Side-chain changes in a minibinder against a cyanobacterial DM13 protein

The target was a DM13 domain-containing protein from Cyanophyceae, possibly one domain of a longer chain. Its site consisted mostly of strands and loops, with many acidic residues alongside nonpolar ones.

Target sequence: MIRTLLNRCAVVGAVVLTSLTVSFPANADTEADVISSGSFTGVNNHAVTGSVTIVETETGTYAVLDPTFSLDNAPDPKLAFGKDGQYDAETLFHPLTSLTGAQMYLIPDDIDPEDYNEFWLWCERFNVGLGVAPIQE

Starting minibinder, 74 residues: QSREERREERREEREERREEQGGEGDIKLVRLLLHNYIDALKNKSTSEYMKQGFYHLLLSAIARLRRRRRRQQQ

This is the structural model for those sequences.
Amino acid sequence: MIRTLLNRCAVVGAVVLTSLTVSFPANADTEADVISSGSFTGVNNHAVTGSVTIVETETGTYAVLDPTFSLDNAPDPKLAFGKDGQYDAETLFHPLTSLTGAQMYLIPDDIDPEDYNEFWLWCERFNVGLGVAPIQE
Amino acid sequence: QSREERREERREEREERREEQGGEGDIKLVRLLLHNYIDALKNKSTSEYMKQGFYHLLLSAIARLRRRRRRQQQ
């Protein structure tokens, strides 16, 4: 298949024009859809900017932080969901690996993002909120 | 109703709402993921795994936009 061979370059005598053209065939059988999105507000005197978008594909569902994402210096920031102002500790699923910039995280299959209306940045060590984004379709 | 059945039902309902919206959401997702991919390429701290993740997610968003446009032409 031509899609498979592009990564090997051995058979691709054809010109690869751009990675963004609609004619580029890689991974054409997987589609992405937005479940929800929202913008962060800081909690407990922390400054947070940026947004999160929850993106579903056939191979997994992802939390995507946009390039303007920024969290001030905070201890042990981790990612979770919540509802109506309440963080849900059972949904704590990954540490935040960078304080700034575009990031993506696989959400475990046992968490259905549509059960929640908030995405939380949470300090697990001190059990306090750092930021929250209300997430809506 | 199992978790898998509930998630599939929610996915079908979401698909119906997206069709009513005329594809504006599909375009917005492509734009977001393009900006994320470009930002990841500029940032030397971003892992190769994450760069590949954004690239593949961007292609997946483009695939959905292409499918929607084919359906609108029918």

All structures and effects on binding described here were computed, not measured. Arginines on binder helix 1 faced target Asp33, Glu56, Asp112, Glu114, Asp115 and Glu137. Helix 2 ran from target Val34 to Pro67, and helix 3 from target Met104 to Glu31. Each design was built on and compared with the reference, the best sequence up to that point.

Design 1 carried p.Arg11Glu/p.Phe54Arg/p.Leu57Lys/p.Ile62Leu. In the starting binder, Arg11 formed a salt bridge with target Glu56, Phe54 lay against target Ala102, Gln103 and Met104, and Leu57 against target Val55 and Tyr62; Ile62 had no stable partner. The set was predicted to diminish binding greatly. The binder could no longer be placed reliably. A carboxylate facing an acid and charges replacing nonpolar contacts were plausible causes, though their shares could not be separated.

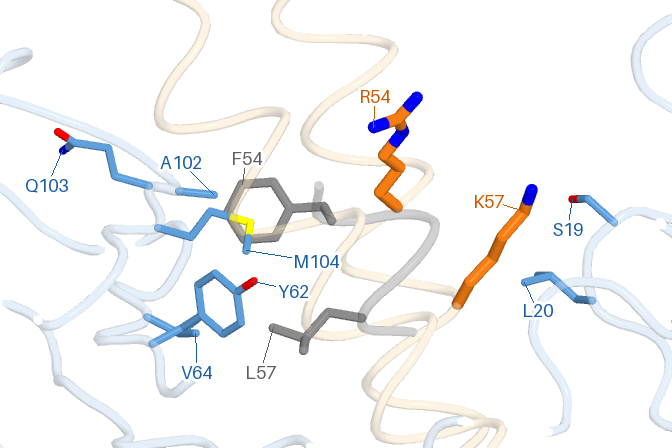
Changes p.Phe54Arg/p.Leu57Lys overlaid on the earlier pose, with old side chains gray, new ones orange and target residues, including Tyr62, Val64 and Met104, blue. In every panel, a dashed line is a polar contact in that particular model; only those that persist from model to model count as bonds in the text.

Design 2 isolated p.Phe54Arg, replacing the ring that covered target Ala102, Gln103 and Met104. This alone was predicted to diminish binding greatly. Of those partners the arginine kept only Met104, suggesting that a flexible, charged chain was a poor substitute for a flat nonpolar ring on this patch.

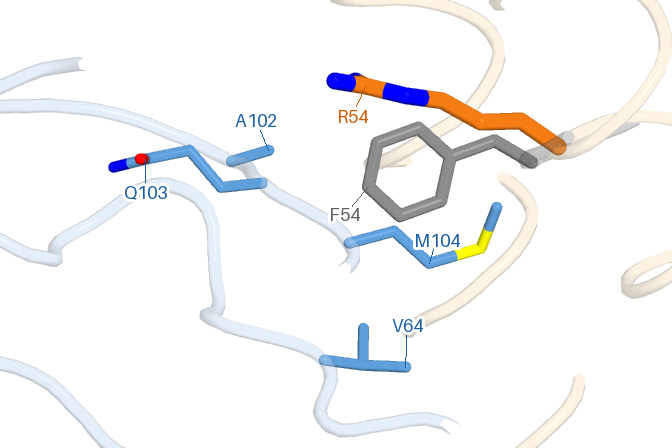
Change p.Phe54Arg beside target Val64, Ala102, Gln103 and Met104.

Design 3 introduced p.Asn36Ser in helix 2, where the asparagine donated a hydrogen bond to the backbone of target Leu65 and touched Pro67 and Ala102. It was predicted to boost binding and became the reference. The serine only grazed the target, while binder Leu33 gained contact with target Val64. A smaller residue may have let the helix settle differently, but the contacts did not clearly explain the gain.

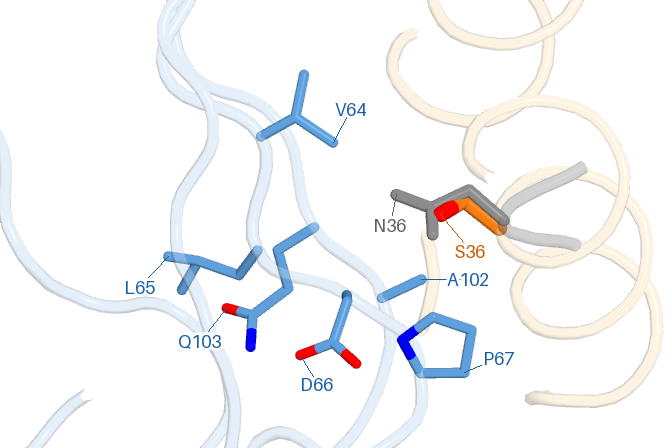
Change p.Asn36Ser near target Leu65, Pro67 and Ala102.

In design 4, p.His56Phe replaced a helix 3 histidine that had no consistent target contact. Predicted binding stayed about level, and the change was dropped. The phenylalanine reached target Phe24, Pro25, Thr30, Thr57 and Tyr62, while binder Leu57 left target Val55. The added packing, much of it on loops, apparently brought no net benefit.

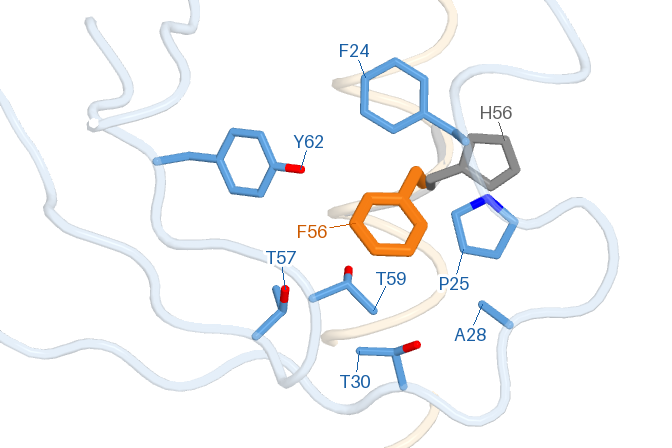
Change p.His56Phe near target Phe24, Pro25 and Tyr62, with the old binder overlaid on the new pose.

Design 5 made p.Leu58Phe at another helix 3 position without a lasting partner. It was predicted to leave binding much the same and was not kept. Binder Phe54 gained contact with target Val64, but the new ring found no partner, which probably explained the indifference.

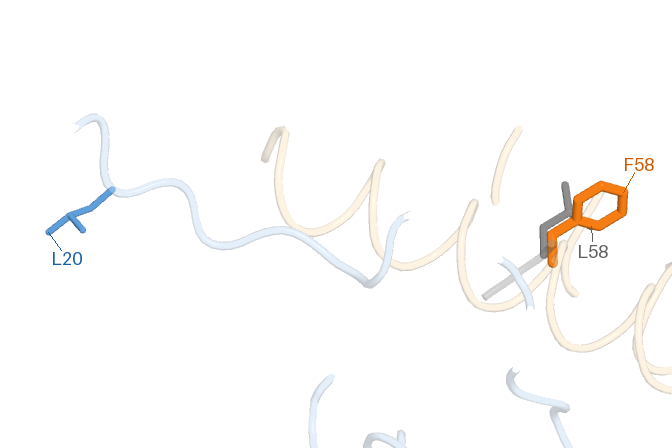
Change p.Leu58Phe with target Leu20.

Design 6 applied p.Leu59Gln to the neighbouring leucine, likewise unengaged. Predicted binding was essentially unchanged, and the reference stood. The glutamine also stayed free of the target, so polarity seemed to matter little here.

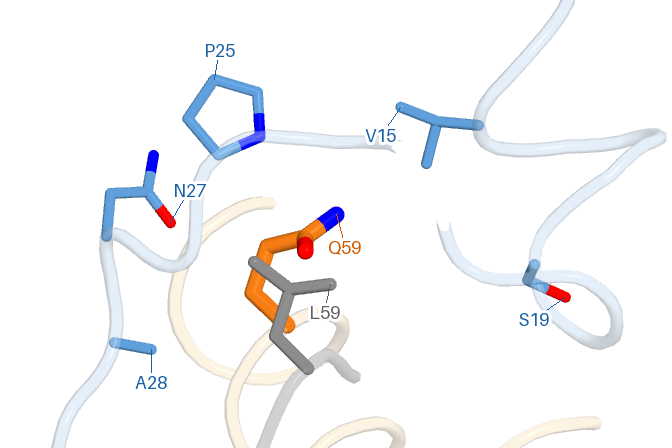
Change p.Leu59Gln with target Pro25, Asn27 and Ala28.

Design 7 combined p.Leu32Tyr/p.His35Arg/p.Ser36Thr/p.Met50Gln. Binder Leu32 had rested on target Thr53 and Asp66, and binder Met50 on target Gln103, while the histidine and serine skimmed the region around target Pro67. No clear shift in binding was predicted, and none was retained. The tyrosine hydrogen-bonded to target Thr53 and the glutamine to the backbone of target Met104; the threonine met target Pro67, which the arginine only brushed. Lost packing on target Val55 and by binder Leu33 may have offset these additions.

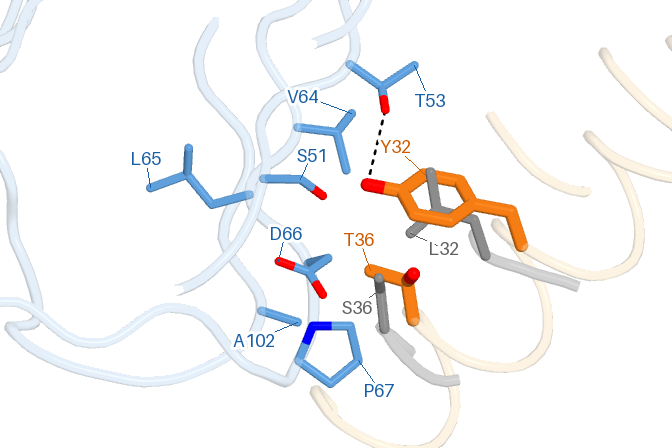
Changes p.Leu32Tyr/p.Ser36Thr beside target Thr53, Val64, Asp66 and Pro67.

Design 8 tested p.Ser60Ala in helix 3, where the serine sat against target Glu31 and Ala32 and shared a main-chain hydrogen bond with the latter. Binding was predicted to hold steady, and serine stayed. Alanine preserved these contacts and added target Thr30, suggesting that the hydroxyl was dispensable.

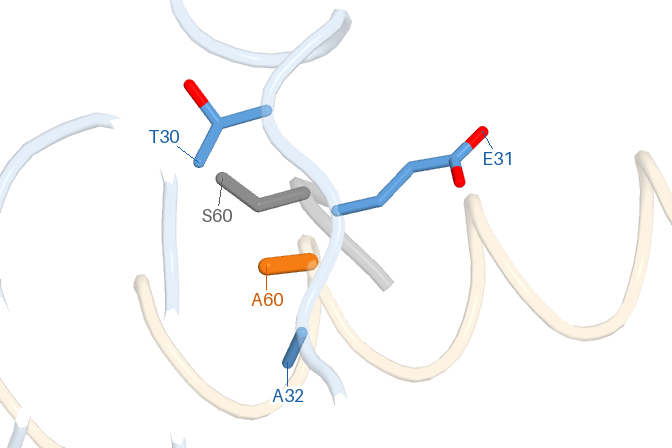
Change p.Ser60Ala against target Thr30, Glu31 and Ala32.

In design 9, p.Leu34Trp enlarged a helix 2 residue that only brushed target Val16. The prediction was neutral, leaving the reference in place. The tryptophan made no persistent target contact, so its extra surface presumably went unused.

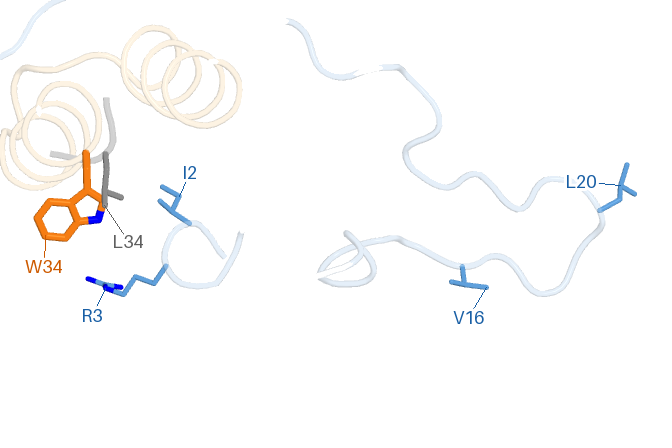
Change p.Leu34Trp with target Ile2, Arg3, Val16 and Leu20.

Design 10 carried p.Gly23Glu/p.Ser36Asn/p.Leu59Gln/p.Ala63Leu. Binder Gly23 and Leu59 had no regular partners, Ser36 skimmed the target around Leu65, and Ala63 just reached target Asn27 and Glu31. The combination was predicted to boost binding, and all four changes entered the reference. The leucine lay along the target loop from Ala28 to Glu31, and the restored asparagine regained its original contacts. The glutamate stayed free, and the glutamine grazed target Ala28. Some packing on target Val55 and Val64 disappeared. Better coverage of the loop by binder Leu63 was a plausible source of the gain, but that change was not isolated.

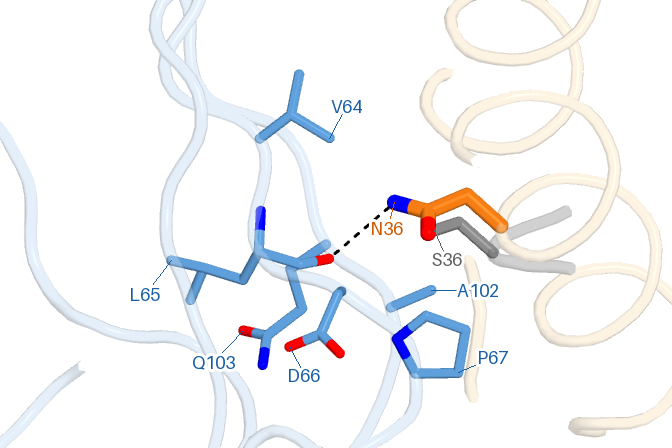
Change p.Ser36Asn near target Leu65, Pro67 and Ala102.

Design 11 made p.Arg10Asn/p.Tyr49Met/p.Ser60Thr/p.Arg64His. Binder Arg10 had paired with target Asp112 and Asp115, and Arg64 with target Glu31 and Asp33. The tyrosine touched target Phe24, and the serine bonded to the backbone of target Thr30 and Ala32. The set was predicted to diminish binding and was discarded. The binder shifted and lost those salt bridges, those backbone bonds and the tyrosine's contact, although the asparagine hydrogen-bonded to target Asp112. Reduced positive charge opposite an acidic surface probably contributed, as might the branched threonine crowding the loop.

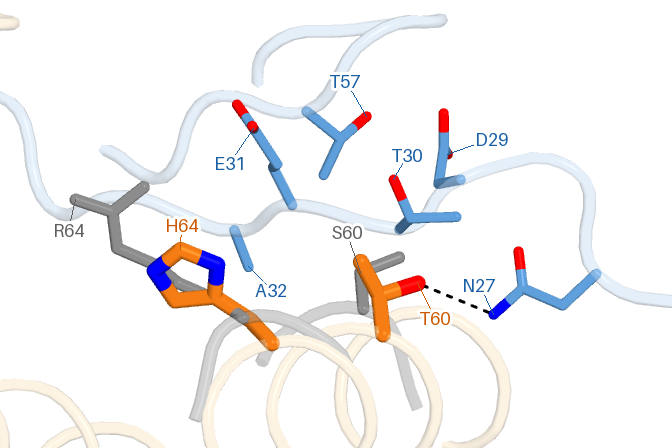
Changes p.Ser60Thr/p.Arg64His near target Asp29 to Ala32, with the old binder overlaid on the new pose.

Design 12 placed p.Glu4Tyr near the start of helix 1, where the glutamate had no stable partner. Predicted binding scarcely moved, and the change was set aside. The tyrosine was apparently too distant from the target to matter.

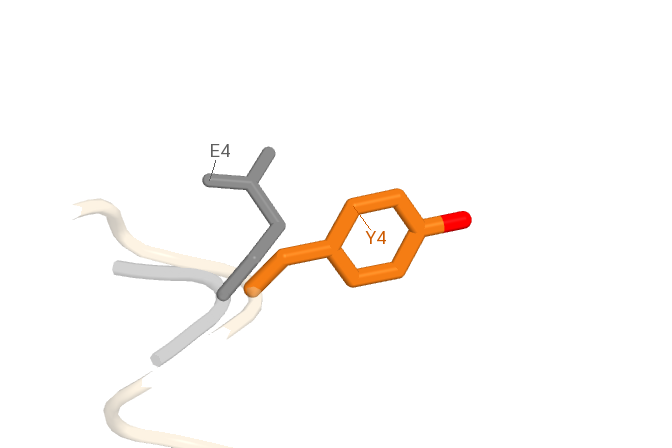
Change p.Glu4Tyr, with no target residue near enough to draw.

Design 13 combined p.Leu29Thr/p.Asp39Leu/p.Gly53Leu/p.Leu63Ala. Binder Leu29 had covered target Ala32 to Val34, and Leu63 target Ala28 to Glu31. The aspartate touched target Pro67 and bonded to the backbone of target Ala102, while the glycine grazed target Phe24 and Met104. These changes were predicted to diminish binding and were not adopted. In a shifted pose, binder Leu53 reached target Val64 and Met104, and Leu39 touched target Pro67 and Thr68 without the hydrogen bond. The threonine held only target Val34, and the alanine released the loop. The losses seemingly outweighed the new packing.

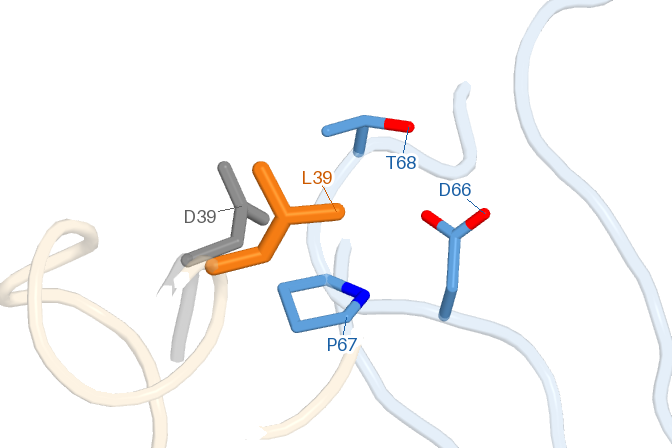
Change p.Asp39Leu near target Asp66, Pro67 and Thr68, with the old binder overlaid on the new pose.

Design 14 examined p.Leu32Tyr alone, at the leucine resting on target Thr53 and Asp66. Binding was predicted to remain similar, so leucine stayed. The tyrosine again bonded to target Thr53 and reached Val64, but binder Asn36 lost its bond to target Leu65, possibly an even exchange.

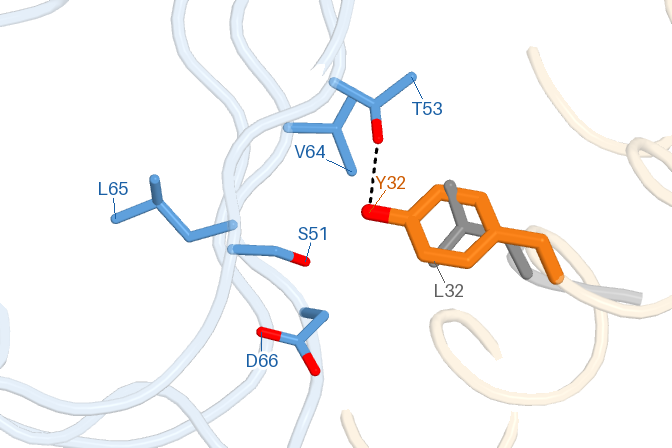
Change p.Leu32Tyr beside target Thr53, Val64 and Asp66.

Design 15 carried p.Arg17His/p.Leu33Met/p.Tyr49Ile/p.Ala61Ile. Binder Arg17 had paired with target Glu137 and Tyr49 had touched target Phe24; the leucine and alanine lightly met target Val64 and Ala32, respectively. The set was predicted to diminish binding sharply and was rejected. Binder Met33 and Ile61 made fuller contact with those last two partners, but the histidine lost the salt bridge and Ile49 hardly reached target Phe24. Binder Arg18, Leu29 and Leu32 also lost contacts, perhaps because added bulk disturbed the fit.

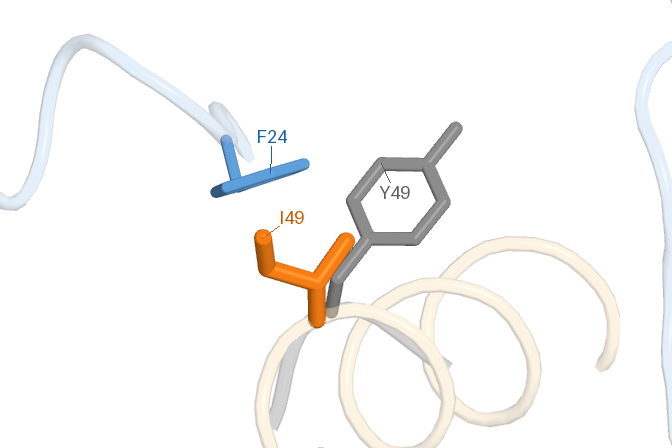
Change p.Tyr49Ile beside target Phe24.

In design 16, p.Asp26Gln neutralized a helix 2 aspartate that lacked a regular partner in the reference. Little difference in binding was predicted, and it was not carried forward. The glutamine bonded to the backbone of target Ala32, a gain perhaps cancelled by the cost of ordering a flexible side chain.

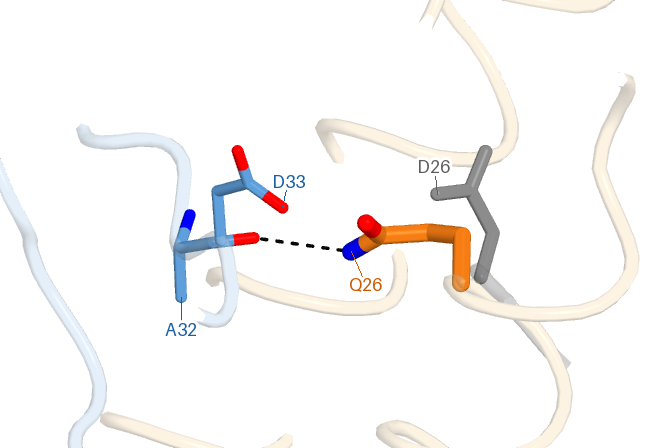
Change p.Asp26Gln near target Ala32 and Asp33.

Design 17 made p.Arg7Met/p.Tyr49Arg/p.Tyr55Phe/p.Gln59Tyr. Binder Arg7 had paired with target Asp112 and bonded to the backbone of target Asp109. Binder Tyr49 touched target Phe24, Tyr55 was unengaged, and Gln59 grazed target Ala28. Together they were predicted to diminish binding greatly, and the reference stood. Of the new residues, only the tyrosine even brushed the target, at Pro25. Loss of the arginine's polar contacts, the aromatic contact or both probably accounted for the decline.

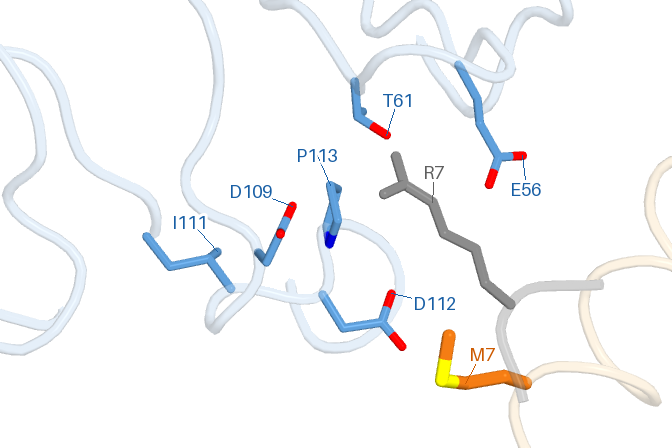
Change p.Arg7Met near target Asp109, Ile111 and Asp112.

Design 18 combined p.Asp39Leu/p.Tyr49Phe/p.Gly53Phe/p.Phe54His. The aspartate had bonded to the backbone of target Ala102, the tyrosine touched target Phe24, the glycine skimmed target Phe24 and Met104, and the phenylalanine covered target Ala102 to Met104. The set was predicted to diminish binding severely and was dropped. The pose moved, with both new phenylalanines on target Phe24 and Met104. The leucine lacked the backbone bond, the histidine only grazed target Val64 and Pro67, and binder Arg7 parted from target Asp112. The result fitted a need for Phe54, without isolating it.

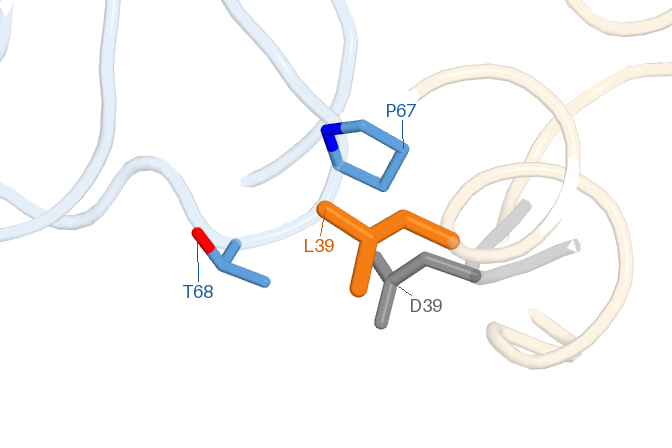
Change p.Asp39Leu near target Pro67 and Thr68, with the old binder overlaid on the new pose.

Design 19 tested p.Met50Gln alone, at the helix 3 methionine lying on target Gln103. Predicted binding was about the same, and methionine remained. The glutamine kept that contact and bonded to the backbone of target Met104, possibly just replacing bonds to water.

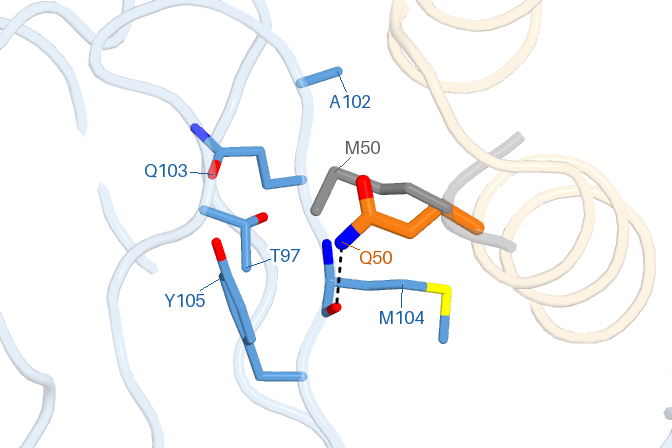
Change p.Met50Gln beside target Gln103 and Met104.

The best overall was design 10, which was predicted to boost binding over the start and had a confidently modelled interface. Because binder position 36 had reverted, its net changes were p.Gly23Glu/p.Leu59Gln/p.Ala63Leu.

Final sequence: QSREERREERREEREERREEQGEEGDIKLVRLLLHNYIDALKNKSTSEYMKQGFYHLLQSAILRLRRRRRRQQQ

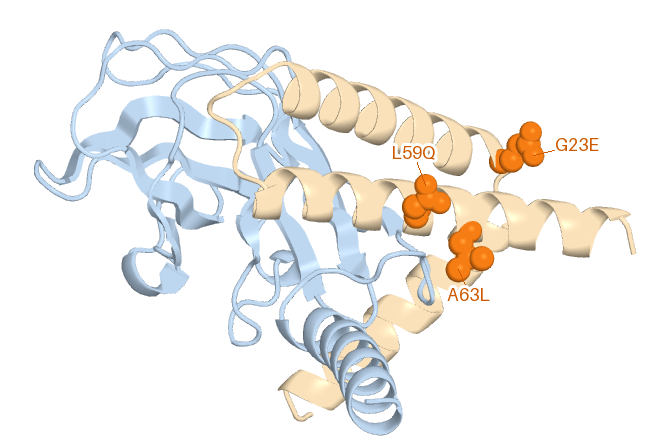
The final complex, with the target pale blue, the binder pale orange and side chains differing from the start as orange spheres.

The predictions favored a binder that met this target's acids with positive charge. Binder arginines 6, 7, 10, 11, 14, 17 and 18 formed salt bridges along helix 1, while Arg64 and Arg67 engaged target Glu31. Every design that removed one of these fared worse, though always alongside other changes. The clearest single preference was for phenylalanine at binder position 54, over target Ala102 to Met104. Binder leucines 29, 57 and 63 supplied further packing, Tyr49 met target Phe24, and Asp39 bonded to the target backbone, but support for these came only from combined changes.

Elsewhere in the binder, the predictions accepted a small serine or alanine at position 60, leucine or tyrosine at 32, and methionine or glutamine at 50. At 36, serine outperformed asparagine in the only direct comparison, although the best design carried asparagine. They disfavored arginine at 54 and combinations that stripped interface arginines or paired bulk at 53 with loss of Asp39. Aromatic rings at positions clear of the target brought no predicted gain, and neither did an extra hydrogen bond alone.